Interviewer: A tyrosine on a target loop sits among several helices of an 83-residue minibinder. The target is a LysM domain-containing protein from Planctomycetota.

Target sequence: MATIQEPARKAPWPPTPTTDQQPVPYKVGQKDGETFVSIAKDHGLDAKELIRFNFGTLKSAEINWYLVNYVQCPRPPRGQKYVHFRGAKYDPANKSGMIFLPTGAPQPQGNRFGNKVAELYNNLSESEKYPGGLCYQIAYNRVKAAAIEVGVALPSLSSRTSFGRLWGSFINTKTNTWFRLPAKYRGKGAAGAMAYAKLGTLVEQNGIWAGHLKPGAVIQTWSTKSNYELVRENKRPRGIGHSFIFLRYSLSGSTIDGMHIADQGYQGRRVLARGSWGYWVGANLTKGG

Starting binder: MSKAVKAMKRMLEASKKNGADPEAVKALEKAIEKAAKNPEAVEEADKHVEERKQSSLEQVVVYLLVKFEGFTEKKAEKVIEKL

Backbone model:
């Protein structure tokens, strides 16, 4: 039998929103062997922090108490040390059969646009998270969905406009419109386009790896810096680029070693290593001014 | 039909809708055909991309073009740029 001990002070249920974190319900028990560890991994979270967010404790006996009494998991049979999610009684009125994922954290003043991008992504089904297709178009569609909800007039993705040409740098570079734009935006894809539209604040590569990206930022990469330089000069690159959404950083100890992203993929979570692309630029989204 | 083939077919649909370069569209069609006929090669491409943590559908297409269509990596990447 796993020890089950009622906490002296009970956590709020749902968890209380903070300026940095909003609880979003996640229905549990839908996958065999699903745990806090697997859920955290699937969503780019630390398992202990996910437990703490939900229950305010890491004491196993108290965790078991919350699983039985809040989540309404079955009590474990004799000899089983841990309460499992399987069989949890789903009831949205009582907030049972679920745990809560923190979304939009951190939420400093002015990141409502980017936080909405991340929120909408986190709530997609698996097929919607990995739709395939063209990377830059999927990134645009995700930003557009959030823009509608936060009241931002996002320019259309058109090869006939500077915004569209900046965003879709892969599909139509035949015009000289770029020579009329400051070098600041050229070759920076989605990030450059958002900055050009005054809907994003550029974060250059040094800032990215110093931890300055916020959830929902758009990112443009190129396989090498030389490819970026070619595209910046309105020349055809000799390699590829990638456009996607930043979700959160990946750490090795205290060091940033990569990031969790949303792109057009077709399976699993995408975690990119710091060195996987030769050039990086992002834009933290703003609602404009 | 594998998840990769489905994702590439959606890439093809989007590229055609956008009026992408006909030769790049044709190259992608060939990569899709080979992927559909060679599921083990798709698994190999997927492992290759995952090991590099680049994790992009474009890199899977590059791998397949090099493997089955005799492209150099540079030529295959140019296909991606034209889609």
């Amino acid at each position: 039998m796993a020890t089950i001990q009622e906490p002296a002070r009970k956590a709020p249920w749902p968890p209380t929103p903070t300026t940095d974190q909003q609880p979003v319900p996640y229905k549990v028990g839908q996958k065999d062997g699903e745990t806090f560890v697997s859920i955290a991994k699937d969503h780019g979270l630390d398992a202990k922090e996910l437990i703490r967010f939900n229950f305010g404790t890491l004491k196993s006996a108290e965790i078991n108490w919350y699983l039985v009494n809040y989540v309404q998991c079955p009590r474990p049979p004799r000899g089983q040390k841990y309460v499992h999610f399987r069989g949890a009684k789903y009831d949205p009125a009582n907030k049972s059969g679920m745990i809560f994922l923190p979304t939009g954290a951190p939420q400093p003043q002015g990141n409502r646009f980017g936080n909405k991008v991340a929120e909408l992504y986190n709530n997609l089904s698996e097929s919607e998270k990995y739709p395939g297709g063209l990377c830059y178009q999927i990134a645009y569609n995700r930003v557009k969905a959030a823009a509608i909800e936060v009241g931002v007039a996002l320019p259309s993705l058109s090869s006939r406009t500077s915004f569209g040409r900046l965003w879709g740098s892969f599909i139509n570079t035949k015009t000289n419109t770029w020579f009329r734009l400051p070098a600041k935006y050229r070759g920076k894809g989605a990030a450059g386009a958002m900055a050009y539209a005054k809907l994003g604040t550029l974060v250059e590569q040094n800032g990215i790896w110093a931890g300055h990206l916020k959830p929902g930022a758009v990112i443009q990469t190129w396989s090498t810096k030389s490819n970026y330089e070619l595209v910046r000069e309105n020349k055809r690159p000799r390699g590829i680029g990638h456009s996607f959404i930043f979700l959160r950083y990946s750490l090795s100890g205290s060091t940033i070693d990569g990031m969790h992203i949303a792109d057009q993929g077709y399976q699993g979570r995408r975690v990119l290593a710091r060195g996987s692309w030769g050039y990086w630029v992002g834009a933290n989204l703003t609602k404009g001014g | 039909m594998s998840k990769a083939v489905k994702a590439m077919k959606r890439m093809l649909e989007a590229s055609k809708k956008n009026g992408a370069d006909p030769e790049a569209v044709k190259a992608l069609e060939k990569a899709i055909e080979k992927a559909a006929k060679n599921p083990e090669a798709v698994e190999e491409a997927d492992k290759h991309v995952e090991e590099r943590k680049q994790s992009s559908l474009e890199q899977v297409v590059v791998y397949l073009l090099v493997k089955f269509e005799g492209f150099t990596e540079k030529k295959a990447e140019k296909v991606i740029e034209k889609l």

What touches that tyrosine?

Designer: It is Y266, and binder residues K3, A4, A7, D46, L57 and V60 all lie against it. Residues numbered above 83 are the target's, and every swap is in the binder. Structures and outcomes alike are computed, with nothing measured in a lab. Each step is compared with the template, the best design so far.

Interviewer: What is the net effect of R52V, E77K and E81R?

Designer: A large predicted loss in binding. In the template, R52 grazes target S276, E77 rests on G239 and I240, and E81 meets P237. The variant cannot be placed reliably. Turning two acids into bases near target R236 may cause repulsion, but no swap is isolated.

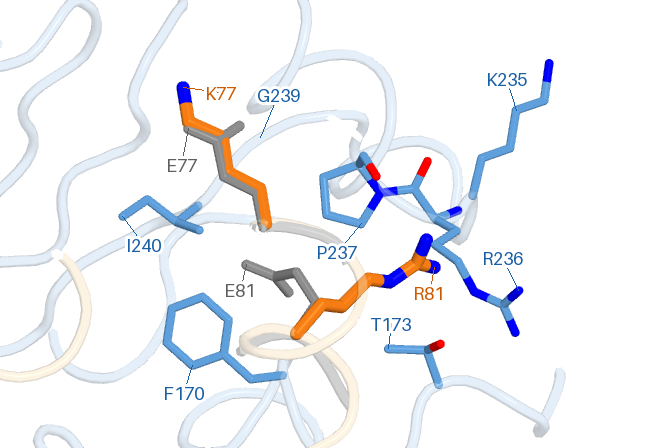
E81R and E77K are laid onto the template's pose near target R236, P237 and I240, with old side chains gray, new ones orange and target residues blue. These views use one predicted model apiece and draw its polar contacts as dashes; only those that persist from model to model count as bonds in the text.

Interviewer: Do K3L, A4W and A7N compromise recognition?

Designer: Yes, severely, the prediction says. All three original residues touch target Y266, and A7 shares a backbone hydrogen bond with G133. No dependable complex emerges, perhaps because larger side chains at 4 and 7 crowd this close approach.

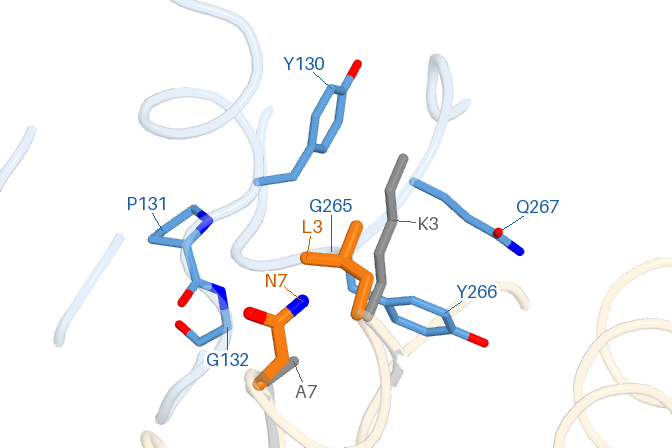
A7N and K3L are laid onto the template's pose near target P131 and Y266.

Interviewer: Are K3R, F68L and K78E likely to reinforce the interaction?

Designer: Yes, it is predicted to strengthen, and this becomes the template. R3 lies against target Y266 as the lysine does, while 68 and 78 make no steady contact before or after. Elsewhere, binder R10 gains contact with P131, and E58 a hydrogen bond to the C135 backbone. Hydrogen bonds from N18 to Y136 and D46 to Q267 disappear, as does K53's contact with A273. No single swap can take the credit.

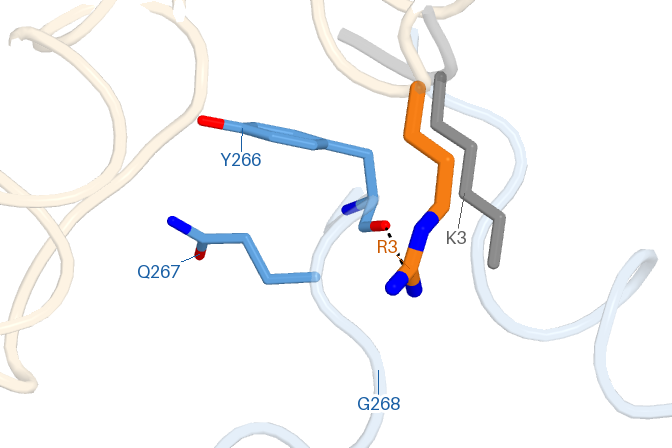
K3R is shown with target Y266, Q267 and G268.

Interviewer: Your verdict on L57F?

Designer: Detrimental in the prediction, so leucine stays. From helix 4, L57 touches target G132, Q264 and Y266. Phenylalanine loses G132, although binder E78 picks up R236. The rigid ring probably fits this spot less well than a branched chain.

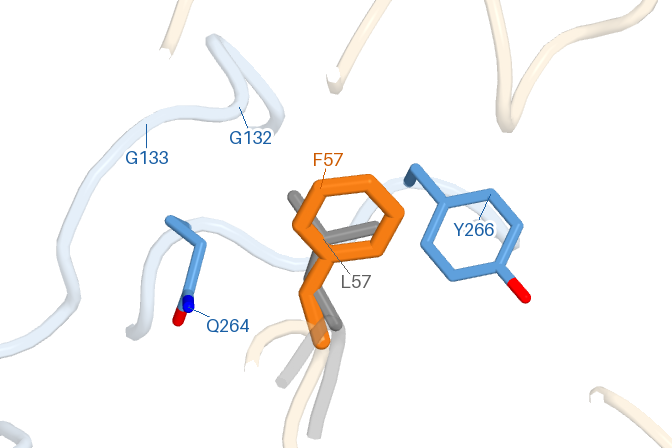
L57F is shown with target G132, Q264 and Y266.

Interviewer: Are A7G and R10H harmful or helpful?

Designer: Helpful, by prediction, and both join the template. G7 keeps the backbone hydrogen bond to target G133 but gives up alanine's contact with Y266. H10 keeps arginine's hydrogen bond to the P131 backbone, and leans on G133 instead of P131. The pair may let helix 1 sit more snugly against this glycine-rich loop.

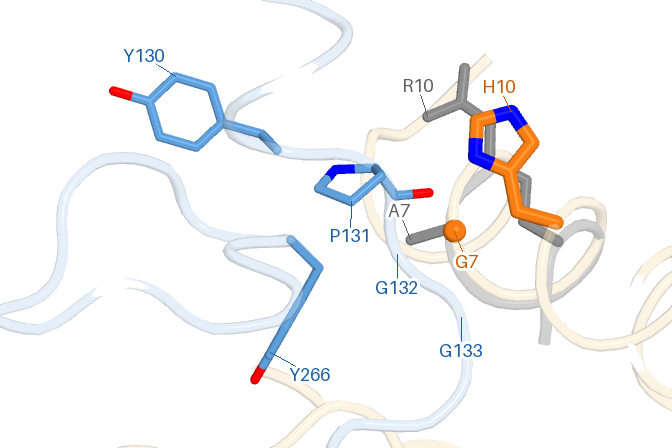
R10H and A7G are shown with target P131, G133 and Y266.

Interviewer: What do V49W and Q54W do to binding overall?

Designer: They bring a large computed loss. V49 only brushes target Y266, but Q54, in a binder loop, nestles against S223, S276 and W277 and hydrogen-bonds to the S276 backbone. The variant has no trustworthy placement; two tryptophans may be too bulky here.

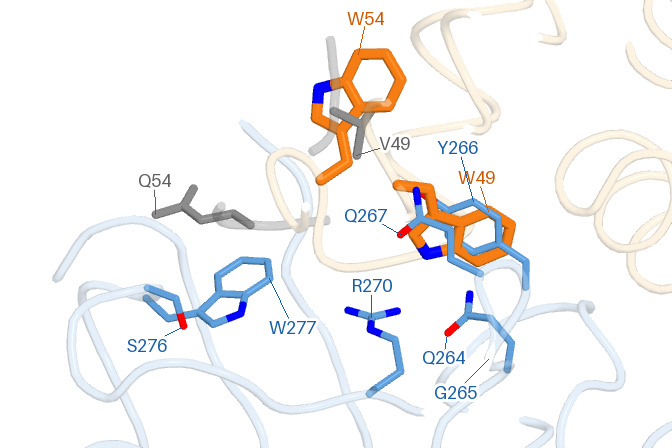
Q54W and V49W are laid onto the template's pose near target Y266, S276 and W277.

Interviewer: Does recognition suffer with D46W, Q54S and S56L?

Designer: Yes, predicted recognition falls sharply, leaving the new contacts uncertain. D46 lightly touches target Y266 and Q267, and S56 skims H242 and Y266. Serine may be too short to replace Q54's hydrogen bond, or the added bulk at 46 and 56 may clash.

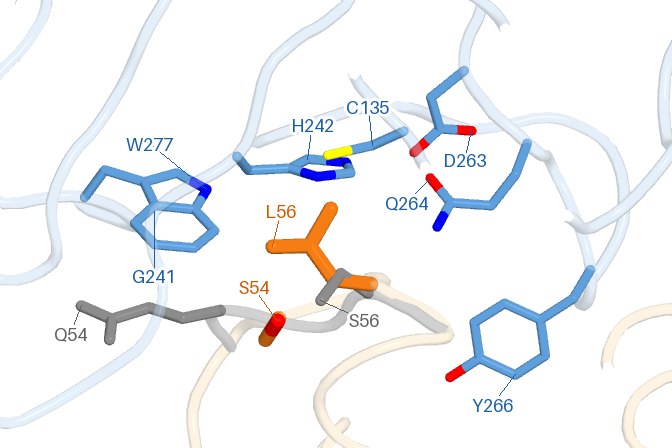
Q54S and S56L are laid onto the template's pose near target H242, Y266 and W277.

Interviewer: Is E81K alone likely to strengthen the interaction?

Designer: No, it is expected to undermine it badly. In this template, E81 on helix 5 touches target I171 and forms a salt bridge with R236. With lysine, no convincing arrangement emerges. The likely cause is that attraction to the arginine becomes repulsion.

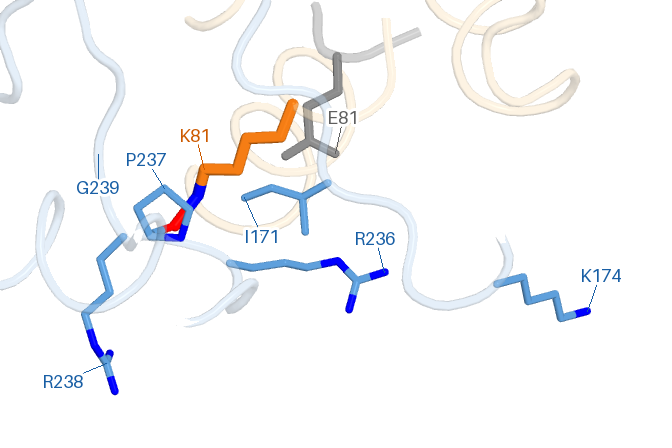
E81K is shown with target I171 and R236.

Interviewer: And the verdict on E78Q?

Designer: About neutral in the prediction, so the template keeps E78. The glutamate has no steady target contact here, and glutamine only grazes R236, which suggests little depends on this charge.

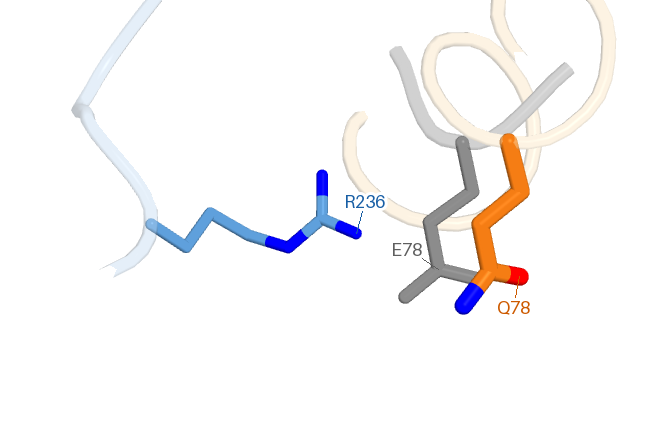
E78Q is shown with target R236.

Interviewer: Do D46T, Q54H and E78W help or harm the complex?

Designer: They do great predicted harm, and the binder's position becomes uncertain. Of the original three, only Q54 is well engaged. Histidine may fail to reproduce its hydrogen bond to target S276, though the other swaps could contribute.

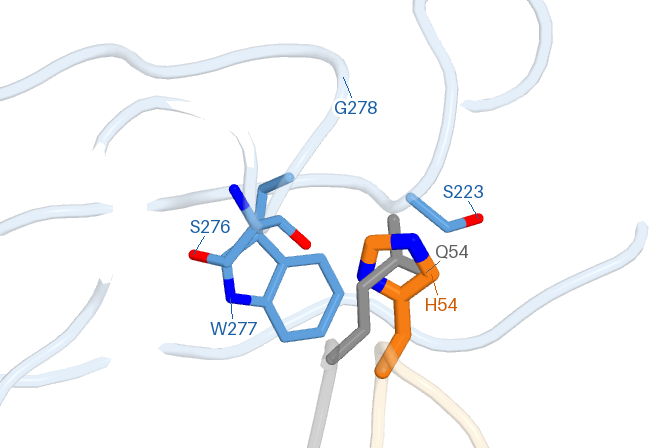
Q54H is shown with target S223, S276 and W277.

Interviewer: What is the net result of G7Y and E81Y?

Designer: A steep drop in modelled binding, with no reliable complex. Tyrosine cannot supply E81's salt bridge to target R236, and a ring at 7 could push the backbone away from G133. Either might be enough.

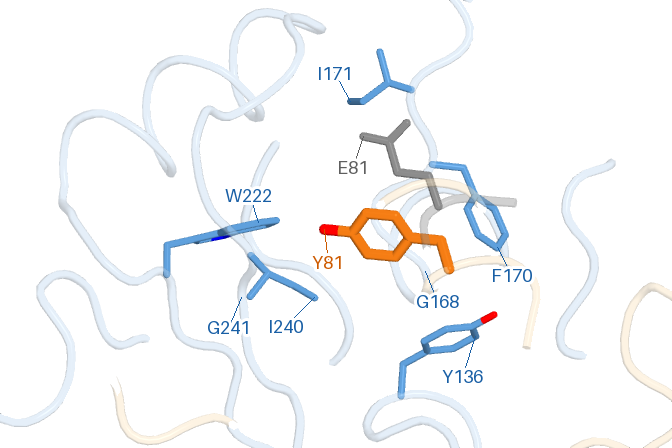
E81Y is shown with target F170, I171 and I240.

Interviewer: Do G7E, Q54I and I80T impair recognition?

Designer: Yes, heavily, by prediction, and the new contacts cannot be trusted. Glutamate adds bulk and charge beside target G133, isoleucine lacks the amide Q54 offers S276, and threonine presents less nonpolar surface to I240 than I80 does. Their effects cannot be separated.

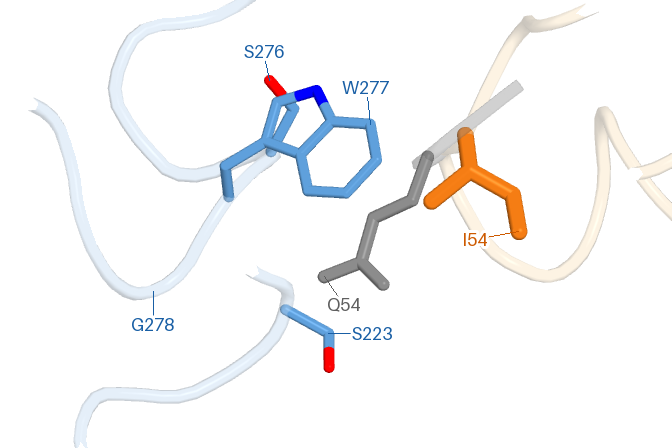
Q54I is laid onto the template's pose near target S223, S276 and W277.

Interviewer: Might H10K, M11I and E69G reinforce the interaction?

Designer: No, it is predicted to be much weaker. K10 loses histidine's hydrogen bond to target P131 and only skims that loop. I11 retains methionine's contacts with G133 and L134, and 69 has no steady contact either way. Further off, binder S55 loses its hydrogen bonds to R270, and Q54 no longer rests on S276, suggesting a wider shift.

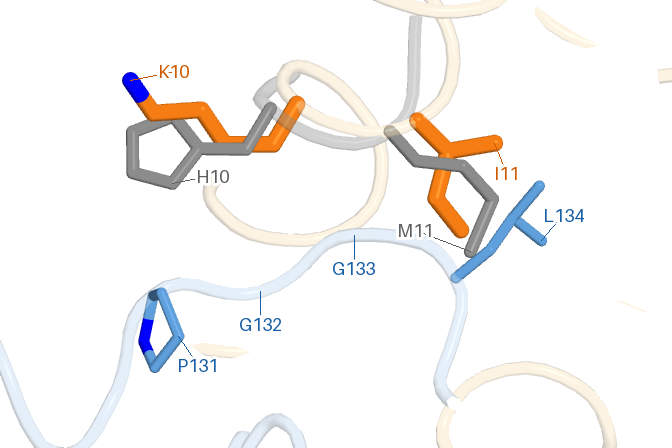
H10K and M11I are shown with target P131, G133 and L134.

Interviewer: How do you judge D46I?

Designer: Beneficial in the prediction, and it enters the template. On helix 3, aspartate only brushes target Y266 and Q267, whereas isoleucine settles against Y266. A nonpolar side chain plausibly suits the aromatic ring better, even though binder R3 loses a hydrogen bond to the Y266 backbone.

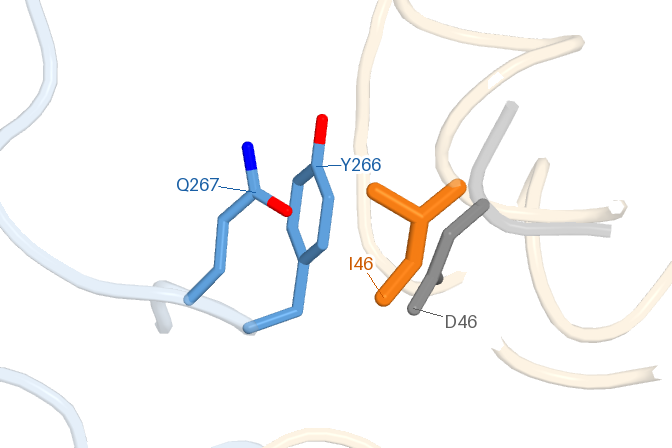
D46I is shown with target Y266 and Q267.

Interviewer: Are M11T and I46Y helpful or harmful?

Designer: Very harmful, as computed, with no credible placement. Threonine may be too short to cover target G133 and L134 as M11 does, and tyrosine may be too large for I46's place beside Y266.

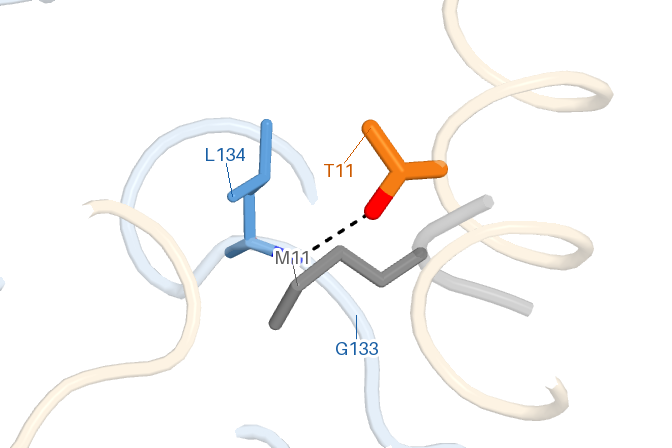
M11T is shown with target G133 and L134.

Interviewer: What is the net effect of A4Q, S55R and E77Q?

Designer: A large predicted loss. In the template, A4 shares a backbone hydrogen bond with target Y266, S55 touches Y266 and hydrogen-bonds to R270, and E77 rests on I240. The variant's arrangement is unresolved. Placing an arginine beside R270 is one plausible cause, and crowding at 4 another.

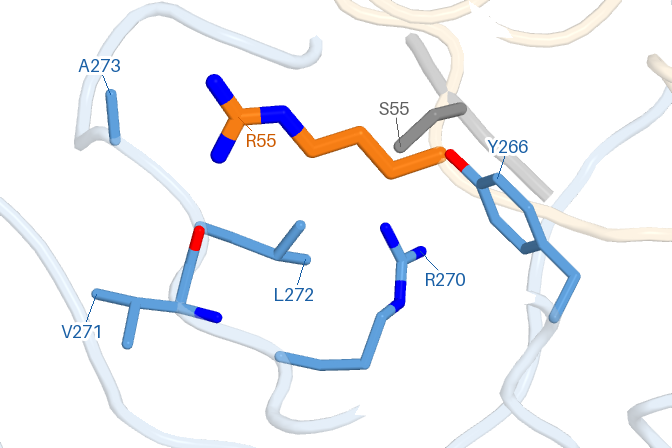
S55R is laid onto the template's pose near target Y266 and R270.

Interviewer: Which design ranks best overall?

Designer: The one carrying K3R, A7G, R10H, D46I, F68L and K78E. It ranks far above the start, with a confidently predicted interface.

Its sequence: MSRAVKGMKHMLEASKKNGADPEAVKALEKAIEKAAKNPEAVEEAIKHVEERKQSSLEQVVVYLLVKLEGFTEKKAEEVIEKL

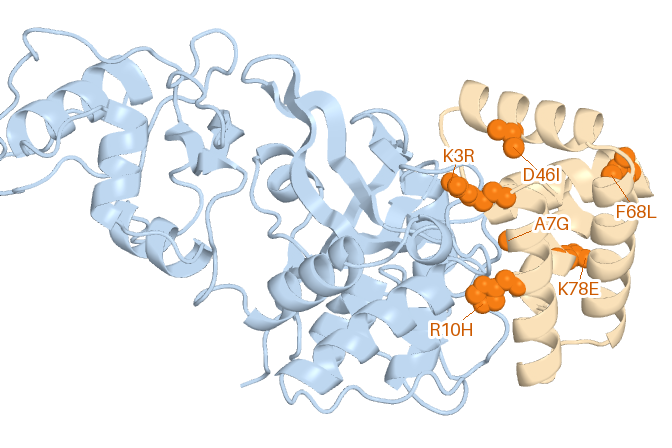
The whole complex is shown with the target pale blue, the binder pale orange and side chains that differ from the start as orange spheres.

Interviewer: So what does this target want from a binder?

Designer: The predictions favor surrounding target Y266, here with binder R3, S55, I46, L57 and V60. Single swaps support branched nonpolar side chains there: isoleucine over aspartate at 46, and leucine over phenylalanine at 57. Another supports an acid at 81, facing R236.

On helix 1 they favor small residues at 4 and 7, whose backbones bond to Y266 and G133, with histidine at 10 reaching P131 and methionine at 11 covering L134. In the binder loop they favor neutral polar residues, Q54 for S276 and S55 for R270. These preferences come from grouped swaps, so they are less certain. Binder E58, never varied, hydrogen-bonds to C135 and Q264, and joins E77 and I80 against I240.

The predictions argue against positive charge at 81 and, more tentatively, against replacing Q54 or adding bulk at 4, 7 and 55, where the binder's backbone meets the target.